The target is a histidine kinase from Alphaproteobacteria, possibly just one domain of it.

Target sequence: MKARDVMTSRVLTIAPEASIEEAIRLMLENRISGLPVVDAGGALVGIVTEGDFLRRAETGTARKRPRWLEFLVGPQNLATDYVRSHGRRVEEVMTRSPVTVDEDAGLDAVVSIMERKRVKRVPVVRDRRVVGIVSRSNLLHALASVSRDLPDAPAGDAEIRTRVMAEIARQPWAPVALVDVVVKDGIVELWGSITESKQGEGLKVLAENTPGVKGVVSHLAWIEPMSGLVISEPDAPPTRKAG

The binder is a 94-residue minibinder with this starting sequence: GFKKLARKVKKKVKKLMKIKTPESAVEMLKIILEGVREIKKSKKKNSKEAKEVLDIFRELIAEVVNQFVFLFEENDKAFDEFARALLKLRKLLN

Modelled complex:
């Protein structure tokens, strides 16, 4: 199992020119503690974290008030008028040369890096571009997952497919014999037939709630049992939409 | 036999599981790890009973992780210890 198999691929990023206020807002709204900083060319140029704000503002450990607030509003011997007229930017406070892992890194390498570098989140990179992020929770769940079923199968997608199929089979309302599941890059594609429109909604929700699923595309055809008419097959149904 | 080992490990883990601290979670994994190692060094490690007990230990690991994962976001030392214990368990159980 590799970093790419356990990472969150939907990564919120921020530009180096963005304000610190925007970074903090984004972290609070999305309940995340770190943002990769990505330039206009898509290259990873830094990382900004809540802890980085605290560490840059801290000079002692005995204080209990938030030091990062003082960092935002109180220049440390800087020209006061210049600082007031220009908001602090992410690039001024970000960690340059952030700790990263390659997408092919093994879980033991990710554990070792998090331990040695004391980071809570690690961007996963390919060709200097962020392709995902590994959190402590992602790593612990992945380490606890003892997967032996398909050692040579493509990691991640095969595991997602197995989870979705198993959950479908547990549901008494689901037409498990009529449904097939294809997973590509964390996108779950639902294929086959349903006999009630609510089965389609249930299958979509079930797949969306499965760990590791980045999106769901339904190709399900609703077949009315009495007539055999296909109700949801227009001339060219959009197959690339989420949901 | 290994069923006596499973009962001993499960009893200790269930007692510690009532203590909702990162340290108790780390200790529970260490207890399970010792149990797994005892089975793996046995000449009977591939027996049906050994496989059944290892499955009980997999269920205990999942329970510990599900109940305690949220406690490791802010505790660096406990996270490091917990992750290392899980990594060892993963290598032994794969």
């Amino acid at each position: 199992m590799k970093a790419r198999d356990v990472m969150t691929s939907r990564v919120l990023t921020i530009a180096p020119e963005a304000s610190i206020e925007e970074a903090i807002r984004l972290m609070l709204e999305n309940r995340i503690s770190g943002l990769p900083v990505v330039d206009a060319g898509g290259a990873l140029v830094g990382i900004v974290t809540e802890g980085d704000f605290l560490r840059r503002a801290e000079t002692g450990t005995a204080r209990k008030r938030p030091r990062w607030l003082e960092f935002l509003v109180g220049p440390q011997n800087l020209a006061t008028d210049y600082v007031r007229s220009h908001g602090r930017r992410v690039e001024e406070v970000m960690t340059r040369s952030p700790v990263t892992v390659d997408e092919d890194a093994g879980l033991d390498a990710v554990v070792s890096i998090m331990e040695r570098k004391r980071v809570k989140r690690v961007p996963v990179v390919r060709d200097r571009r962020v392709v995902g992020i590994v959190s402590r929770s992602n790593l612990l769940h992945a380490l606890a997952s003892v997967s032996r079923d398909l050692p040579d199968a493509p990691a991640g997608d095969a595991e997602i497919r197995t989870r979705v199929m198993a959950e479908i089979a547990r549901q008494p309302w689901a037409p498990v014999a009529l449904v097939d599941v294809v997973v590509k890059d964390g996108i779950v594609e639902l294929w086959g037939s349903i006999t009630e429109s609510k089965q389609g909604e249930g299958l979509k929700v079930l797949a969306e709630n499965t760990p590791g699923v980045k999106g769901v595309v339904s190709h399900l055809a609703w077949i009315e049992p009495m007539s055999g008419l296909v109700i949801s097959e227009p001339d060219a149904p959009p197959t690339r939409k989420a949901g | 036999g290994f069923k006596k080992l499973a009962r001993k490990v499960k009893k200790k883990v269930k007692k510690l599981m009532k203590i909702k601290t990162p340290e108790s979670a780390v200790e529970m994994l260490k207890i399970i790890l010792e149990g797994v190692r005892e089975i793996k060094k046995s000449k009977k490690k591939n027996s049906k009973e050994a496989k059944e007990v290892l499955d009980i230990f997999r269920e205990l690991i999942a329970e510990v992780v599900n109940q305690f994962v949220f406690l490791f976001e802010e505790n660096d030392k406990a996270f490091d210890e917990f992750a290392r214990a899980l990594l060892k368990l993963r290598k032994l159980l794969n």

The site centers on the target helix running from Arg136 to Ala144, with Met114, Glu115 and Lys120 nearby, and the binder meets it with helices 3 and 4. All structures and binding effects here are computed, and none has been tested by experiment.

What does L87V+N94L do at the binder's C-terminal end? Predicted binding is about the same, so the starting design remains the running best. Valine still reaches target Leu143, and the terminal leucine rests against target Val146 and Asp149 with no evident net benefit.

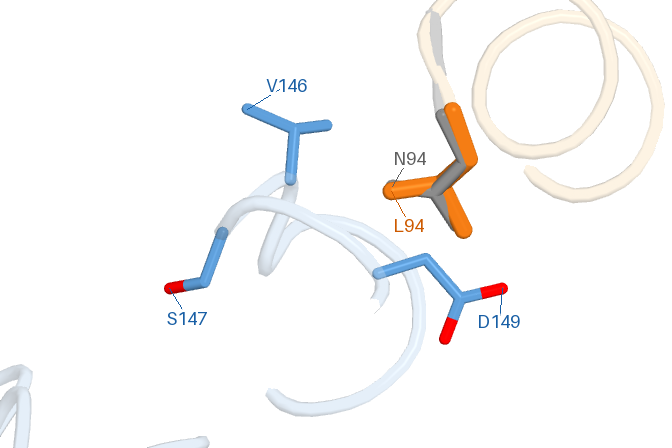
N94L is shown near target Val146, Ser147 and Asp149, with the old side chain gray, the new one orange and target residues blue. Throughout, dashed lines are the polar contacts of just the one model drawn; the text goes by what most predictions agree on, which may be fewer bonds.

How does F79P+R90P in helix 4 fare? It scores far below the running best. Binder Phe79 had covered target Met114, Arg136 and Leu140, and binder Arg90 had hydrogen-bonded to the target backbone. The mutant cannot be placed reliably, probably because prolines disrupt the helix as well as removing those side chains.

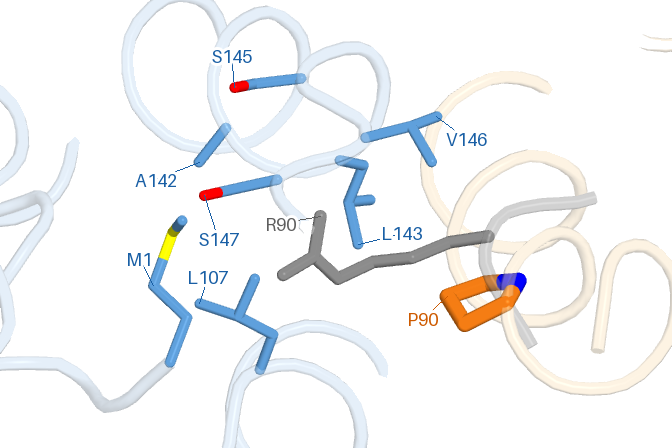
R90P is overlaid on the earlier pose near target Ala142, Leu143 and Ser145.

What about V69D+F79Y? Predicted binding hardly changes. Aspartate in helix 3 trades packing against target Ser137 and Leu140 for a hydrogen bond to His141, while tyrosine keeps target Arg136 and Leu140 but gives up Met114. Gains and losses may cancel.

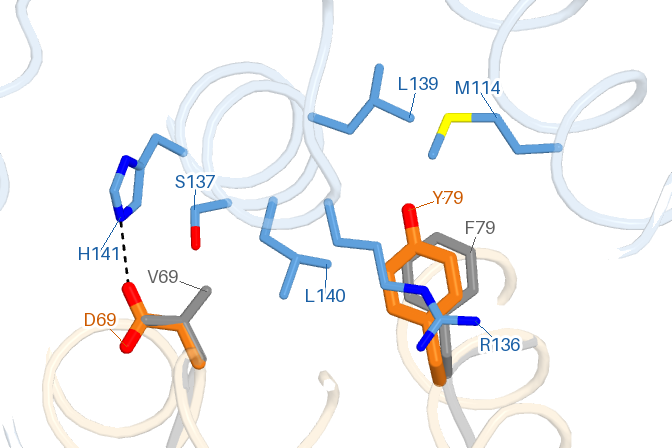
V69D+F79Y appears with target Arg136, Leu140 and His141.

Does V69S+L93F make a difference? It scores level with the running best. Serine only grazes target Ser137 and Leu140, and phenylalanine takes over leucine's contact with target Val146. Close packing at binder position 69 seems dispensable.

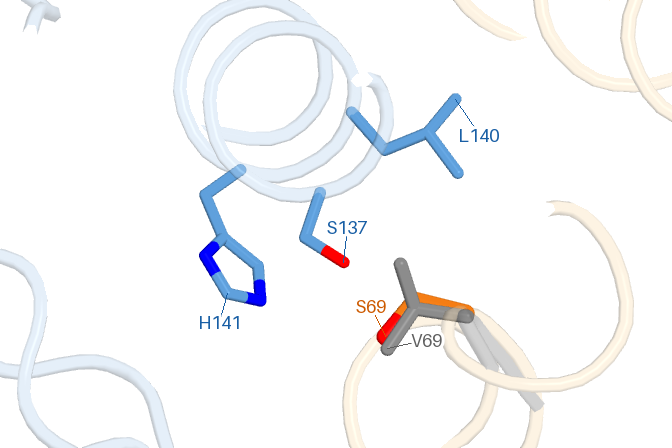
V69S is drawn beside target Ser137, Leu140 and His141.

What happens with E73Q+E74D at the end of helix 3? The mutant is predicted to bind about as tightly. Glutamine loses a hydrogen bond to target Ser137, but its backbone still bonds to target Arg136. Aspartate forms a salt bridge with target Lys120, perhaps offset by repulsion from target Glu50.

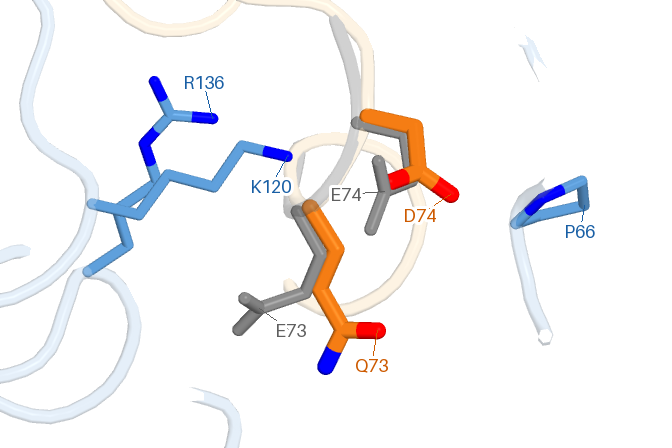
E73Q+E74D is shown with target Lys120 and Arg136.

And with E73D+F79N? Predicted binding is weaker. No trustworthy pose emerges, so the new contacts are unknown. A likely cost is that small, polar asparagine cannot replace an aromatic ring against target Met114, Arg136 and Leu140, though the aspartate may contribute.

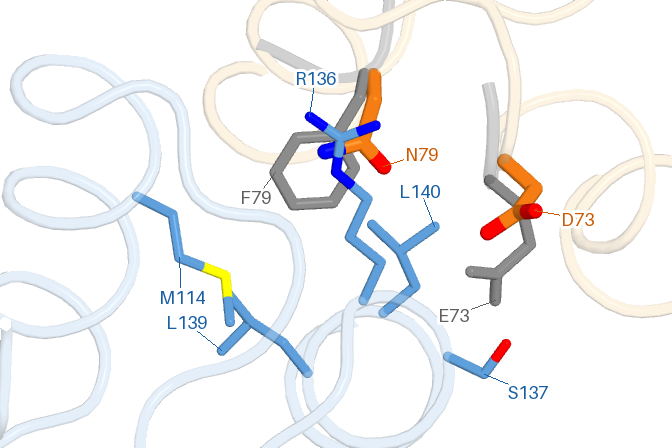
E73D+F79N is overlaid on the earlier pose near target Met114, Arg136, Ser137 and Leu140.

How does K91Y+N94D compare? It scores about the same. Both original residues only brush the target. Tyrosine finds no lasting partner, and aspartate hydrogen-bonds to the backbone of target Ser147, at an edge where water probably competes.

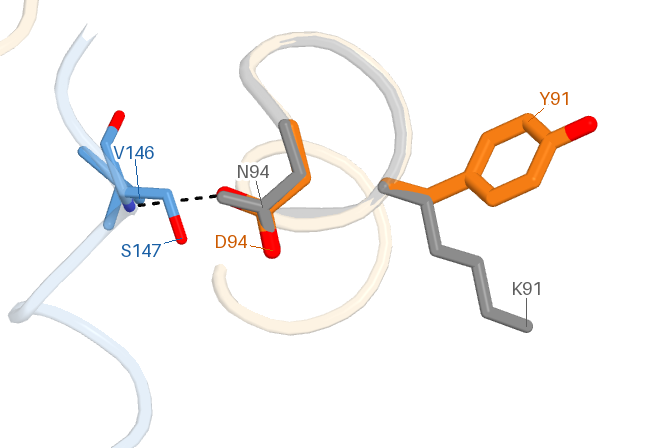
K91Y+N94D appears with target Val146 and Ser147.

What comes of D76Q+F79W? Predicted binding is essentially unchanged. Glutamine exchanges salt bridges with target Lys120 and Arg136 for hydrogen bonds to Arg136 and the Met114 backbone. Tryptophan reaches target Leu139 in place of Leu140. The pair remains polar and aromatic, which may suffice.

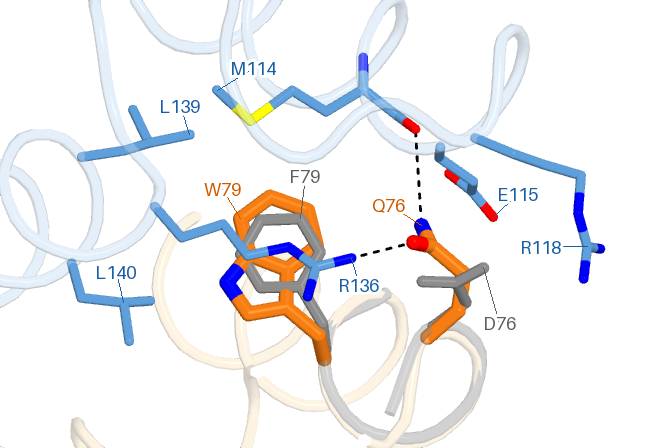
D76Q+F79W is drawn among target Met114, Arg118, Arg136 and Leu139.

What is the effect of Q67K+R84H? The mutant is predicted to bind more tightly and becomes the running best. Lysine in helix 3 skims target Val230 and Ser232, where glutamine had no stable contact. Histidine in helix 4 replaces a salt bridge to target Glu115 with a hydrogen bond. These contacts do not readily explain the gain.

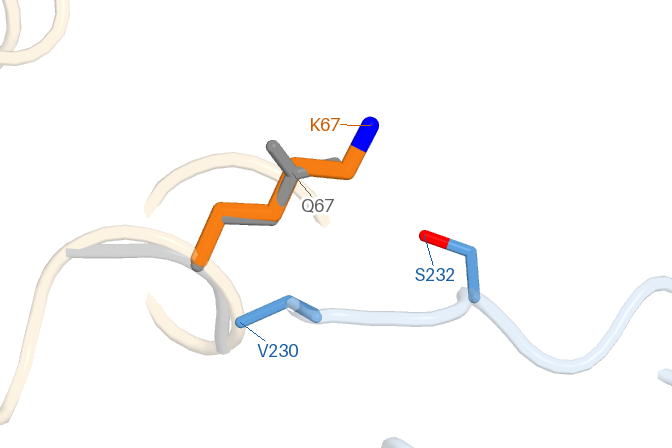
Q67K is shown near target Val230 and Ser232.

Where does I61V+E73V stand? It scores alongside the running best. Binder position 61 still touches target Ala144, and position 73 keeps its hydrogen bond to target Arg136. That bond uses the binder's backbone, so it can survive a change of side chain.

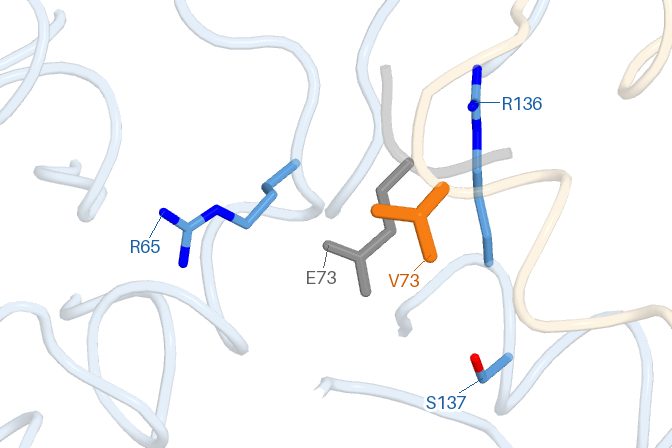
E73V appears beside target Arg65, Arg136 and Ser137.

What does F82W+R90H do? It is predicted to destabilize the complex. Tryptophan retains the contact with target Leu140, but histidine loses arginine's salt bridge to target Asp149 and bonds to the backbone of target Leu143 instead of Ala142 and Ser145. Lost reach and charge may be responsible, as may the tryptophan's bulk.

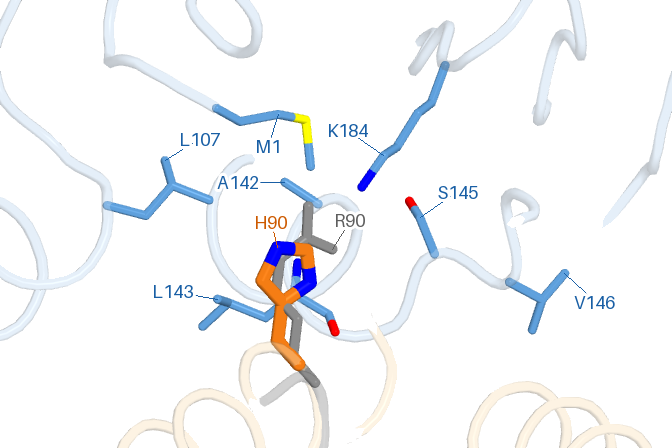
R90H is drawn with target Ala142, Leu143 and Ser145.

How about F79W+L93I? This mutant scores below the running best. Tryptophan keeps the phenylalanine's partners and adds target Leu139, whereas isoleucine loses hold of target Val146. Since F79W is tolerated beside D76Q, suspicion falls on L93I, although the same contact disappears harmlessly in I61V+E73V.

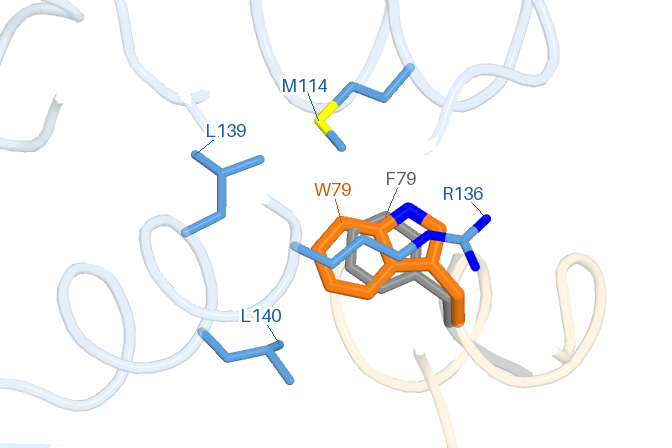
F79W is shown among target Met114, Arg136, Leu139 and Leu140.

What follows from E59D+D76W? Predicted binding is much weaker. The new aspartate touches target Pro237, while tryptophan lies against target Arg118, Val119, Lys120 and Arg136 without the former salt bridges. Given that glutamine is tolerated here, this basic patch probably prefers a compact polar partner to a bulky ring.

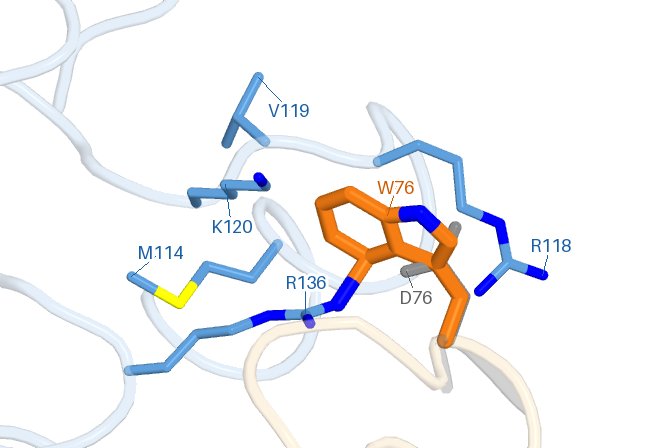
D76W appears with target Arg118, Val119, Lys120 and Arg136.

How does F72L+A83I turn out? It is predicted to stabilize the complex, and both substitutions carry forward. Leucine keeps contact with target Leu140. Where alanine reached only target Val111, isoleucine also meets Leu139, Leu140 and Leu143. Filling this hydrophobic space plausibly helps, though neither substitution is tested alone.

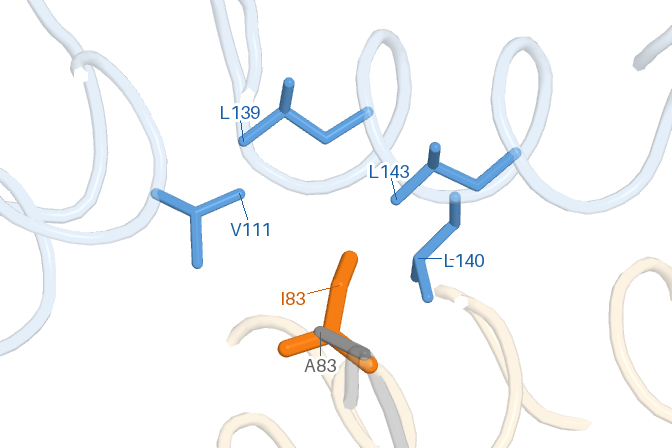
A83I is drawn among target Val111, Leu139, Leu140 and Leu143.

What about D55E+V65W in helix 3? The mutant is predicted to bind far more weakly. Binder position 55 has no persistent contact either way. Tryptophan meets target His141 instead of Ala144, and binder Val69, Leu72 and Glu73 each lose a contact with the central target helix, suggesting that the large ring wedges the surfaces apart.

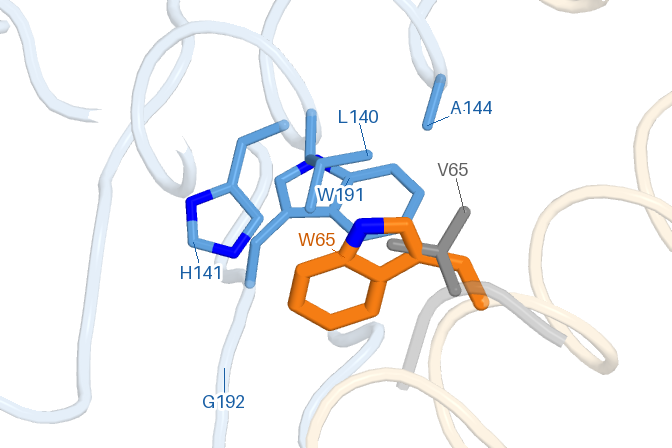
V65W is shown beside target Leu140, His141, Ala144 and Trp191.

What happens with A62Q+D80F? Predicted binding is stronger, making this the running best. Glutamine retains alanine's contact with target Trp191 and adds a hydrogen bond to target Asp180. Phenylalanine removes a negative charge beside target Glu115 and spreads across Met114, Glu115 and Arg136. The pose also shifts, pairing binder Glu59 with target Lys184, so the credit may be shared.

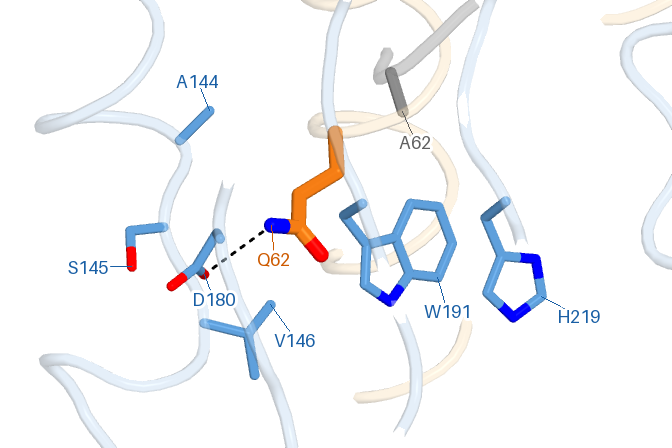
A62Q appears with target Ala144, Asp180 and Trp191.

How does N66D+F80Y compare? It scores below the running best. Aspartate loses asparagine's hydrogen bonds to target His141 and Ser193. Tyrosine bonds to the backbone of target Met114 and Glu115 but packs less broadly. The pose moves and the salt bridge to target Lys184 disappears, leaving several possible causes.

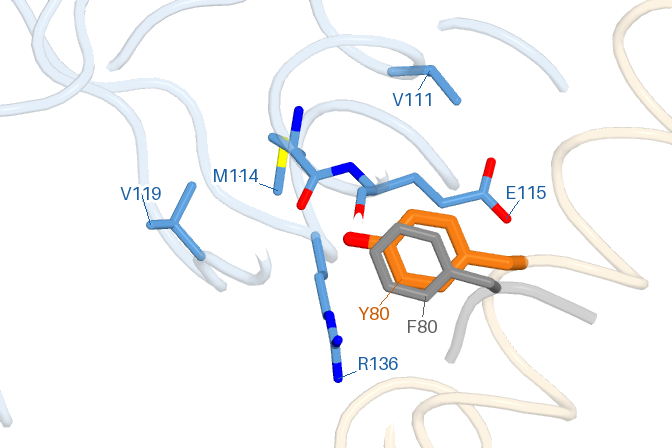
F80Y is drawn near target Met114, Glu115 and Arg136.

What does E74R+F79Y change? Predicted binding stays about level, and the running best is kept. Arginine gives up salt bridges to target Arg65 and Lys120, escapes target Glu50, and bonds to the backbone of target Pro225 and Met226. Tyrosine preserves the ring's packing and bonds to the backbone of target Arg136. The exchange appears even.

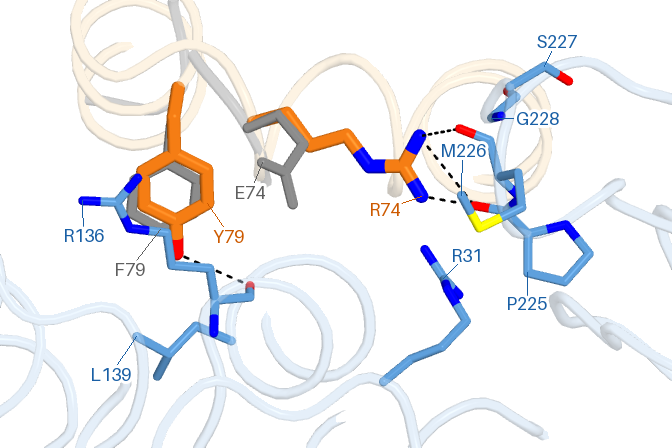
E74R+F79Y is shown with target Arg136, Pro225 and Met226.

Which design ranks highest overall? It carries A62Q+Q67K+F72L+D80F+A83I+R84H, scores far above the start and has a confidently predicted interface.

Its sequence is: GFKKLARKVKKKVKKLMKIKTPESAVEMLKIILEGVREIKKSKKKNSKEAKEVLDIFRELIQEVVNKFVFLLEENDKAFFEFIHALLKLRKLLN

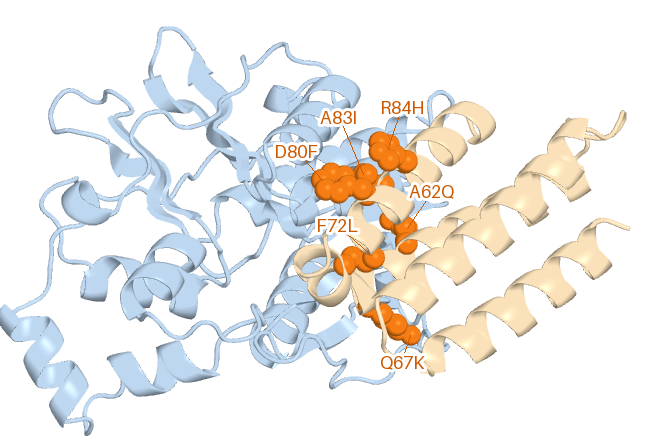
The whole complex is shown with the target pale blue, the binder pale orange and side chains that differ from the start as orange spheres.

What does this target want from a binder? The predictions favor a hydrophobic face on binder helix 4, with aromatic rings at 79 and 80 and isoleucine at 83, covering target Val111, Met114 and the stretch from Arg136 to Leu143. On binder helix 3, they favor a small nonpolar residue at 65 and amides at 62 and 66, which hydrogen-bond to target Asp180 and His141. Around this core, they favor a polar residue at 76 facing target Arg136, arginine at 90 near target Asp149, and lysine at 67 together with histidine at 84. Binder positions 69, 74 and 94 appear permissive.

Because the substitutions come in pairs, individual preferences remain inferences. With that caution, the predictions argue against prolines in binder helix 4, tryptophan at 65 or 76, a small polar residue at 79, and negative charge at 66 or 80.